Side-chain swaps in an antibody against a Parcubacteria metallopeptidase

A loop tryptophan, enclosed by both chains of an antibody Fv, marks this site on a peptidase M10 domain-containing protein from the Parcubacteria group. All structures and outcomes here are computed, and none has been confirmed by experiment.

Target: MRWGGSTRYSTQWNAGISTWNALGRISIAPDTIWTYEDLRVSDVSIPDSGWSGRYRNSVGADTLQLNIFYMNRVTSARKQNIITHELGHALGLAHSISGNIMYASPITQTSLGTQDVSDYNYLWGI

Starting design: VH: EVKLVESGGGLVQPGGSLRLACATSGFTFDYYVMSWVRQPPGKALEWLGFIRTKSKSYTTEYSASVKGRFTISRDNSQSSLYLQMNTLRAEDSATYYCARKPGKFITELYYWGQGTLVTVSA VL: DIVMTQSPSSLAVSAGEKVTMNCKSSQSLLDPDTGKNDLAWYQQKPGQSPKLLIYWASNRASGVPDRFTGSGSGTDFALTISSVQAEDLAVYYCKQSLNPPTFGGGTKLEIK

Predicted structure:
Amino acid sequence: MRWGGSTRYSTQWNAGISTWNALGRISIAPDTIWTYEDLRVSDVSIPDSGWSGRYRNSVGADTLQLNIFYMNRVTSARKQNIITHELGHALGLAHSISGNIMYASPITQTSLGTQDVSDYNYLWGI
Amino acid sequence: EVKLVESGGGLVQPGGSLRLACATSGFTFDYYVMSWVRQPPGKALEWLGFIRTKSKSYTTEYSASVKGRFTISRDNSQSSLYLQMNTLRAEDSATYYCARKPGKFITELYYWGQGTLVTVSA
Amino acid sequence: DIVMTQSPSSLAVSAGEKVTMNCKSSQSLLDPDTGKNDLAWYQQKPGQSPKLLIYWASNRASGVPDRFTGSGSGTDFALTISSVQAEDLAVYYCKQSLNPPTFGGGTKLEIK
């Protein structure tokens, strides 16, 4: 998965990438002149949106928006969880059960759970 | 079923021009970077270039061997890819393929057309 | 551009034999951003279009039999066919995608 754009949350962004890259089936890396951008990250400021991060499927590159209104008010662990969760959606994962990054409710977990690994391997075991 | 069909090949004189087409079906054409590859008779494959999607404003990249002479374009409304070849040389004689990657994330060429033969000869 | 050198240029083996063909790049194919080697193998049977066999040096593409194994890293790569079958008669090309994509010259595999 090749990404473009930018975010001010670079520490948590890189940590989220490293977390998924540890599984090794799909590599997440910056786009180059010779590669194809799959995902574009940007920071937005939308008061009262109800979300801190949002992945959307789109024509061409998908989008991943980080809402600084909410992100600036949470811990580093929560920032990393949000980013790692949205990266999971970009990899094709749906919401999952408690104890996993892909859980739908707010958590501070930063490592993959058993179901996250299982779902990832199911999608990308080619 | 993903399908790619090249057309427009033929005999052309050196210095001439030719336009190849690649008609596609079985996928959402707009979503994919599309590539051209050629193969001279009995020789190795040569990558020529690609055209990006809307997210990169349909920009193109070319190999050094064809840059400035060949132009890749697409018509998303007709799900078609084109190669305009100008200032043709004998060394441009080849079978020309259009190709597409398997899906997201993997950049290799999985789907190929049957090819169209171009012969540049006096 | 990265030059891809394949060896041998051709070989002939009996069905059921193990074969190994080599691909050498003029510079490392390790992508520092992904940790992957951007090396692929393609099969082209007589009169057919190329078929993707291997990507990222060792990953089999969909529908590729287990007898095909890609290996290597950096500048030195190999394709191994563990038990050659008659249908494996083809030219095999390596390709790099780290820079402007380039193919090797091919290795022709013939079945005795």
């Amino acid at each position: 998965m090749r990404w473009g754009g930018s975010t001010r949350y670079s520490t948590q962004w890189n940590a989220g990438i490293s977390t998924w890259n540890a599984l090794g089936r799909i590599s997440i890396a910056p786009d180059t002149i010779w590669t194809y951008e799959d995902l574009r990250v940007s920071d937005v400021s939308i008061p009262d949106s109800g979300w801190s991060g949002r992945y959307r499927n789109s024509v061409g590159a998908d989008t991943l928006q980080l809402n600084i209104f909410y992100m600036n008010r949470v811990t580093s662990a929560r920032k990393q969880n949000i980013i790692t969760h949205e990266l999971g959606h970009a990899l094709g994962l749906a919401h999952s059960i408690s104890g996993n990054i892909m859980y739908a409710s707010p958590i501070t977990q930063t490592s993959l759970g058993t179901q996250d690994v299982s779902d990832y391997n199911y999608l990308w075991g080619i | 079923e993903v399908k790619l069909v090249e057309s427009g090949g033929g005999l052309v004189q050196p210095g001439g021009s030719l336009r190849l087409a690649c008609a596609t079906s079985g996928f959402t054409f707009d979503y994919y970077v599309m590539s051209w590859v050629r193969q001279p008779p009995g020789k190795a494959l040569e990558w020529l270039g690609f055209i990006r999607t809307k997210s990169k404003s349909y920009t193109t990249e070319y190999s050094a061997s064809v840059k400035g002479r060949f132009t890749i374009s697409r018509d998303n409304s007709q799900s078609s890819l084109y190669l305009q070849m100008n200032t043709l040389r004998a060394e441009d004689s080849a079978t020309y393929y259009c190709a597409r990657k398997p899906g997201k994330f993997i950049t290799e060429l999985y789907y190929w057309g049957q090819g169209t033969l171009v012969t540049v000869s006096a | 551009d990265i030059v891809m050198t394949q060896s041998p240029s051709s070989l002939a083996v009996s069905a059921g034999e193990k074969v190994t063909m080599n691909c050498k790049s003029s510079q490392s194919l390790l992508d520092p951003d992904t940790g992957k080697n951007d090396l692929a193998w393609y099969q082209q049977k007589p009169g057919q279009s190329p078929k993707l066999l291997i990507y990222w040096a060792s990953n089999r593409a969909s529908g590729v039999p287990d007898r095909f194994t890609g290996s290597g890293s950096g500048t030195d790569f190999a394709l191994t066919i563990s038990s050659v079958q008659a249908e494996d008669l083809a030219v095999y090309y390596c390709k790099q995608s780290l820079n402007p994509p380039t193919f090797g010259g091919g290795t022709k595999l013939e079945i005795k």

Antibody residues carry H: or L: and are numbered sequentially along each chain; target residues, including that tryptophan, Trp34, have no prefix. Each round modifies the baseline, the best design so far.

Round 1 swaps H:serine 55 to tyrosine, H:glycine 103 to arginine and L:proline 101 to tyrosine. Only the serine has a steady contact, a hydrogen bond to the Ala61 backbone. Versus the baseline, the variant is probably a much weaker binder. No reliable complex emerges; a ring may not fit the serine's place.

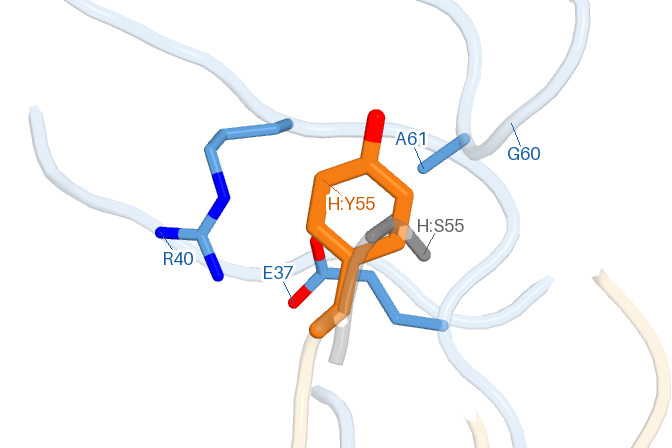
H:serine 55 to tyrosine near Gly60 and Ala61, with the old side chain gray, the new one orange and target residues blue. Here and below, any dashes link polar atoms that lie close in one sampled model; some don't hold up in repeat predictions, and the text doesn't count them.

Round 2 swaps H:lysine 56 to aspartate, H:isoleucine 106 to methionine and L:threonine 34 to glutamate. The lysine forms salt bridges with Asp31 and Glu37, the threonine rests against Ser27 and Ala29, and the isoleucine has no stable partner. With these swaps, predicted recognition deteriorates sharply. Placement becomes uncertain, plausibly because aspartate repels the acids that lysine attracts.

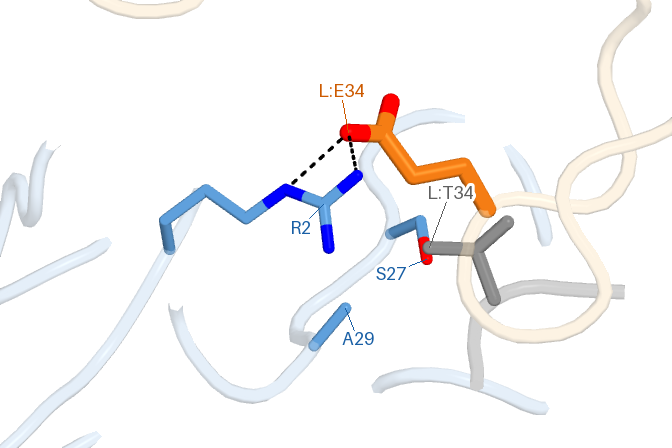
L:threonine 34 to glutamate near Arg2, Ser27 and Ala29.

Round 3 swaps H:lysine 56 to histidine and L:leucine 98 to isoleucine, exchanging the same salt-bridging residue and one that grazes Trp34. The pair is predicted to disfavor binding. The interface is unresolved, but histidine, shorter and mostly neutral, would poorly replace lysine's charge.

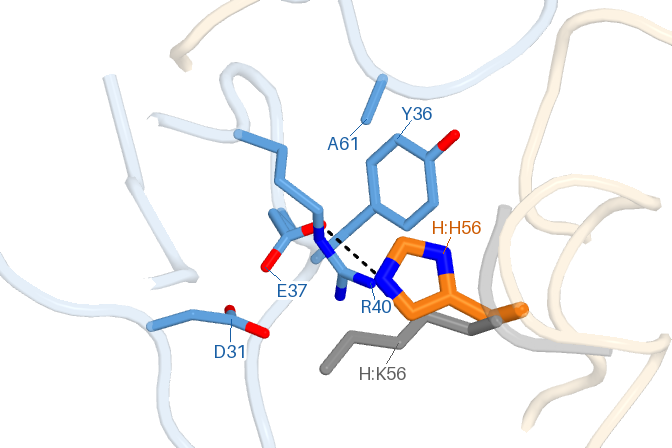
H:lysine 56 to histidine near Asp31, Glu37 and Arg40.

Round 4 swaps H:tyrosine 31 to leucine, L:aspartate 33 to asparagine and L:asparagine 99 to aspartate. The original residues lie against Val59, against Pro30 and at the edge of Trp34, respectively. The variant probably binds far more weakly. With no dependable model, contacts cannot explain the loss.

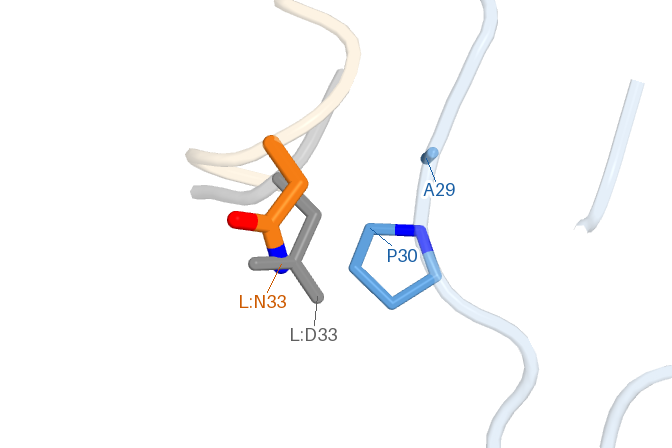
L:aspartate 33 to asparagine near Ala29 and Pro30.

Round 5 swaps H:phenylalanine 50 to leucine, H:lysine 104 to asparagine and L:proline 100 to tryptophan. The phenylalanine meets Trp34 and Tyr36, the lysine pairs with Asp62, and the proline contacts Trp34. Recognition is expected to deteriorate greatly. No clear binding mode remains; lost aromatic packing, lost charge or crowding could each contribute.

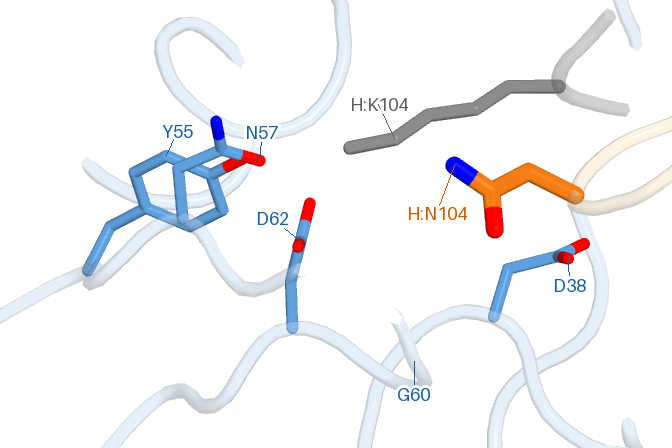
H:lysine 104 to asparagine near Asp38, Tyr55 and Asp62.

Round 6 swaps H:isoleucine 106 to leucine and L:leucine 98 to proline. The first has no lasting contact, and the second only brushes Trp34. Together they disfavor modelled binding. The complex is poorly defined, perhaps because proline distorts CDR-L3. The starting design remains the baseline.

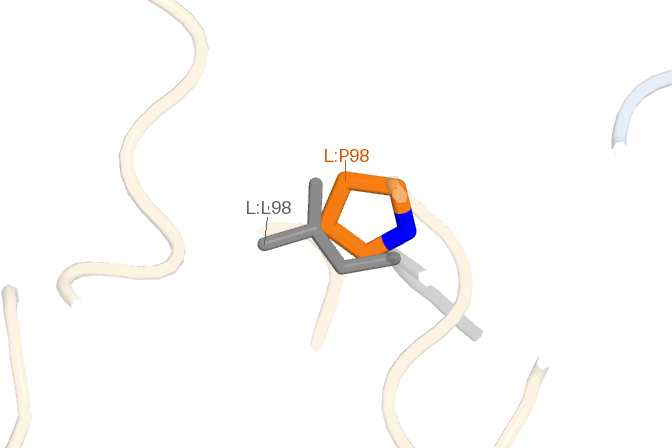
L:leucine 98 to proline, with no target residue close enough to draw.

Round 7 swaps H:tyrosine 31 to aspartate, H:glycine 103 to arginine and L:proline 100 to serine. The tyrosine contacts Val59, the glycine nothing consistently, and the proline Trp34. This variant is probably the stronger binder and becomes the baseline. H:Asp31 hydrogen-bonds to the Gly60 backbone, H:Arg103 just reaches Trp124, and L:Ser100 stays against Trp34, joined by L:Asn99. The new polar anchor may help offset a lost salt bridge between H:Lys101 and Asp38, though no swap is isolated.

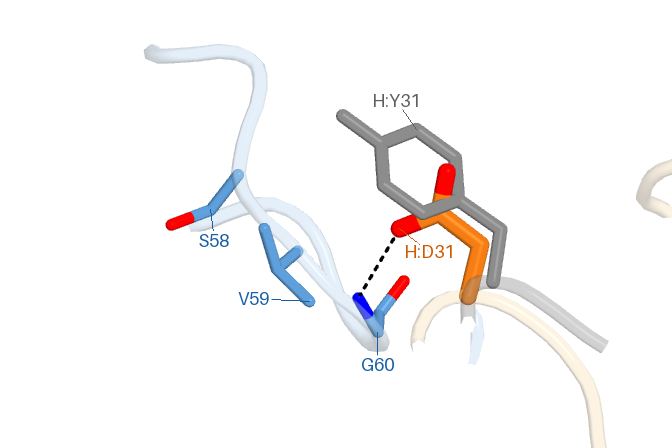
H:tyrosine 31 to aspartate near Ser58, Val59 and Gly60.

Round 8 swaps H:arginine 52 to asparagine, H:phenylalanine 105 to leucine and L:serine 100 to proline. The arginine bonds to the Ile33 backbone, the phenylalanine nestles among Met1, Ile26, Asp38 and Trp124, and the serine adjoins Trp34. Predicted recognition deteriorates markedly. No trustworthy arrangement results; asparagine may be too short to reach Ile33, but the cause is unresolved.

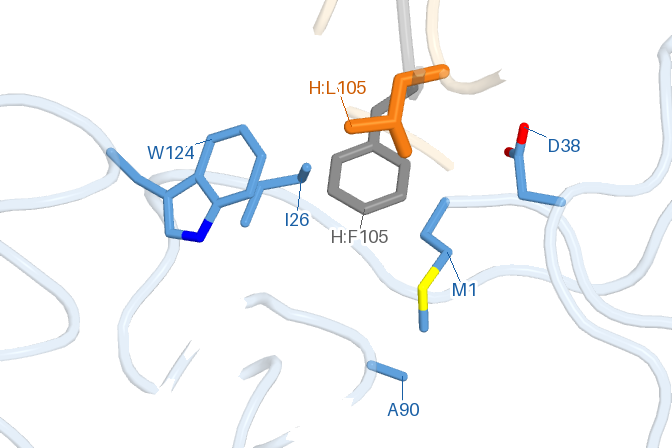
H:phenylalanine 105 to leucine near Met1, Ile26, Asp38 and Trp124.

Round 9 swaps H:aspartate 30 to asparagine, L:leucine 98 to isoleucine and L:serine 100 to aspartate. The first skims Val59, and the others border Trp34. Applied to the baseline, the set is predicted to disfavor binding. H:Asn30 drifts from the target, both light-chain contacts persist, and H:Lys101 regains Asp38. These contacts leave the decline unexplained, although placing a charge against Trp34 could be costly.

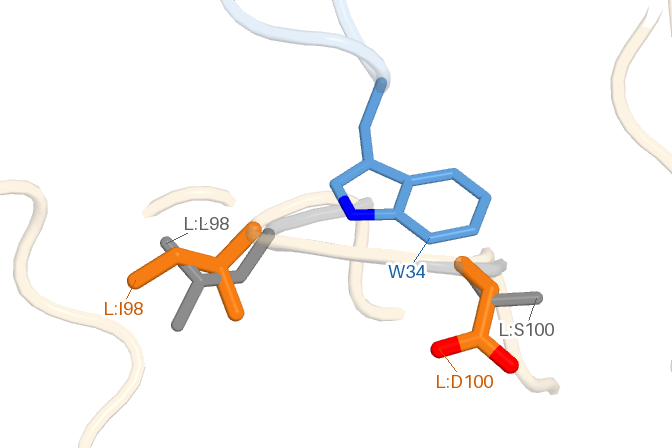
L:serine 100 to aspartate and L:leucine 98 to isoleucine beside Trp34.

Round 10 swaps H:phenylalanine 105 to leucine, L:threonine 34 to glutamine and L:asparagine 99 to methionine. These residues contact the patch around Ile26, Ser27 and Trp34, respectively. The variant is probably about as good a binder, and the baseline stands. H:Leu105 makes only glancing contacts, L:Gln34 lies against Arg2 and Ser27, and L:Met99 against Trp34. Meanwhile H:Arg103 engages Gly60 and Asp62, and H:Lys104 bonds to Met1 through the backbone, possibly compensating for looser packing. The leucine alone therefore seems unlikely to explain round 8.

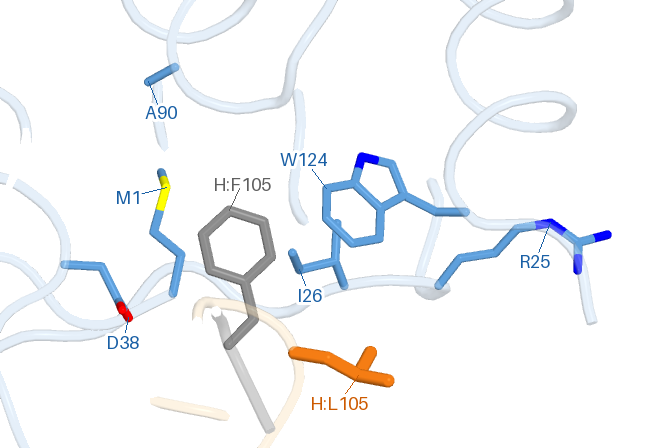
H:phenylalanine 105 to leucine near Met1, Arg25, Ile26 and Trp124.

Round 11 swaps H:phenylalanine 50 to leucine and L:serine 100 to asparagine, both neighbours of Trp34. Recognition is expected to deteriorate severely. The antibody cannot be placed reliably. As in round 5, losing the ring and enlarging the side chain at L:100 are both plausible causes.

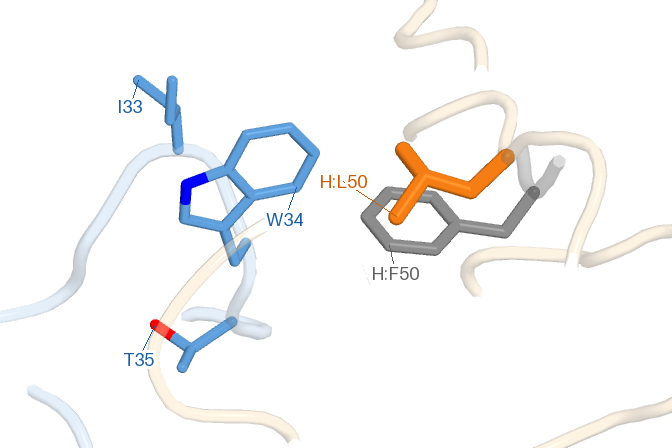
H:phenylalanine 50 to leucine near Ile33, Trp34 and Thr35.

Round 12 swaps H:proline 102 to glutamine, L:aspartate 31 to glutamate and L:proline 101 to tyrosine. The heavy-chain proline has no regular partner, the aspartate pairs with Arg2, and the light-chain proline is marginal to Trp34. The combination strongly favors predicted binding and is carried forward. L:Tyr101 hydrogen-bonds to the Trp34 backbone, L:Glu31 retains Arg2, and H:Gln102 stays uninvolved. H:Arg103 engages Asp38 and Asp62, while H:Phe105 loses some packing. Added polar contacts and freer loops may share the credit. Two swaps from round 1 now sit in the baseline, casting suspicion on the third, H:serine 55 to tyrosine.

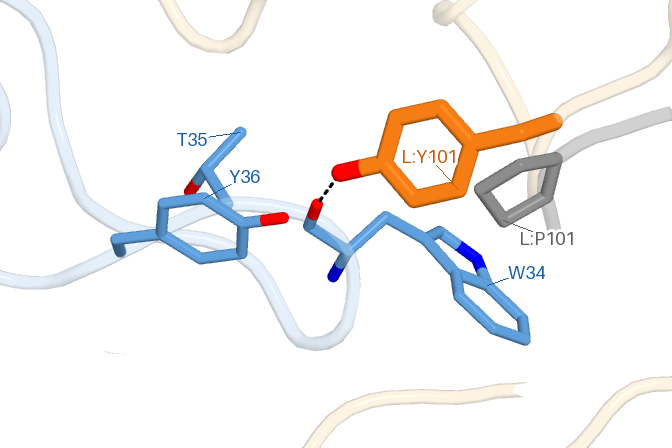
L:proline 101 to tyrosine near Trp34, Thr35 and Tyr36.

Round 13 swaps H:valine 33 to asparagine, H:phenylalanine 50 to aspartate and L:leucine 98 to phenylalanine. The valine contacts Tyr36, the phenylalanine both Tyr36 and Trp34, and the leucine the fringe of Trp34. The variant is probably far weaker. No credible complex forms in the model, consistent with polar groups displacing hydrophobic support for the target's rings.

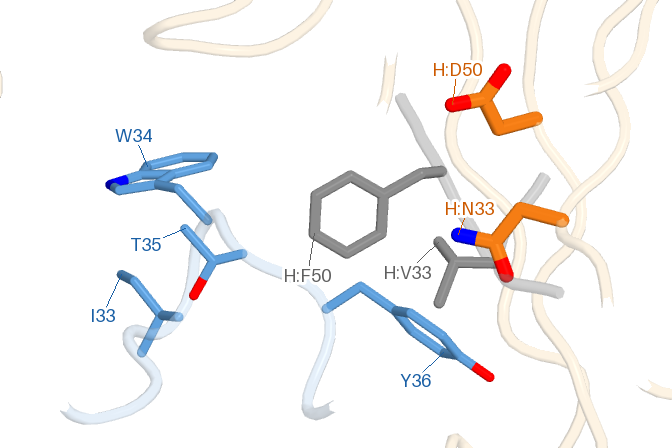
H:phenylalanine 50 to aspartate and H:valine 33 to asparagine near Trp34 and Tyr36.

Round 14 swaps L:asparagine 99 to isoleucine and L:tyrosine 101 to arginine, both currently hydrogen-bonded to Trp34. Predicted recognition improves, and both swaps are kept. L:Ile99 makes slight contact, while L:Arg101 preserves the backbone bond, suggesting that this position needs a long donor more than a ring. H:Arg103 leaves Asp38 and Asp62 to pack against Trp124, H:Phe105 recovers Met1, and H:Ser55 bonds to Ala61 again; these shifts may underlie the gain.

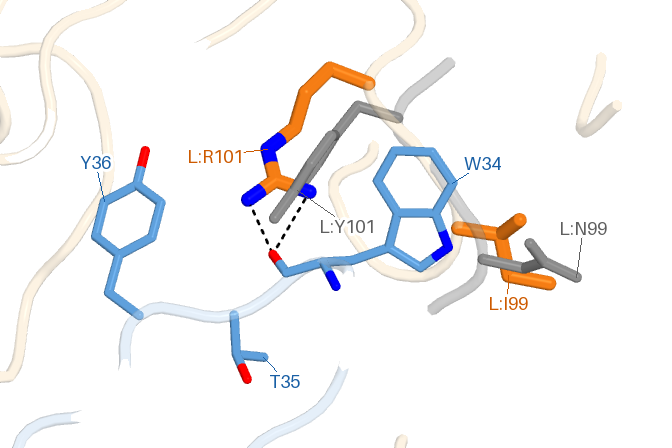
L:tyrosine 101 to arginine and L:asparagine 99 to isoleucine near Trp34, Thr35 and Tyr36.

This design, combining rounds 7, 12 and 14, is the best overall and is predicted to bind far better than the start.

Final design: VH: EVKLVESGGGLVQPGGSLRLACATSGFTFDDYVMSWVRQPPGKALEWLGFIRTKSKSYTTEYSASVKGRFTISRDNSQSSLYLQMNTLRAEDSATYYCARKQRKFITELYYWGQGTLVTVSA VL: DIVMTQSPSSLAVSAGEKVTMNCKSSQSLLEPDTGKNDLAWYQQKPGQSPKLLIYWASNRASGVPDRFTGSGSGTDFALTISSVQAEDLAVYYCKQSLISRTFGGGTKLEIK

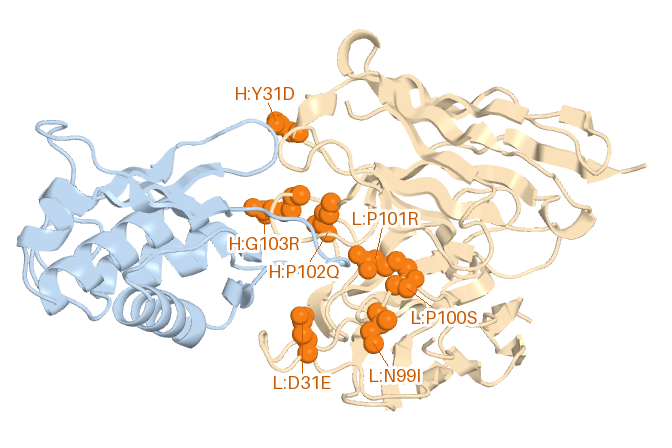
The final complex, with the target pale blue, the antibody pale orange and changed side chains as orange spheres.

The predictions favor hydrophobic support for Trp34 and Tyr36 from H:Val33, H:Trp47 and H:Phe50, with a small serine at L:100 and a long hydrogen-bond donor at L:101. H:Phe105 covers the patch around Ile26 and Trp124, although leucine is tolerated in one combination. Charges are complementary: H:Lys56 faces Asp31 and Glu37, H:Lys104 faces Asp62, and L:Glu31 faces Arg2. Polar side chains at H:31, H:52 and H:55 hold the target backbone. Since swaps always come in groups, the cautions are provisional: avoid removing the ring at H:50 or the positive charge at H:56, adding bulk at H:55 or L:100, and replacing L:Leu98.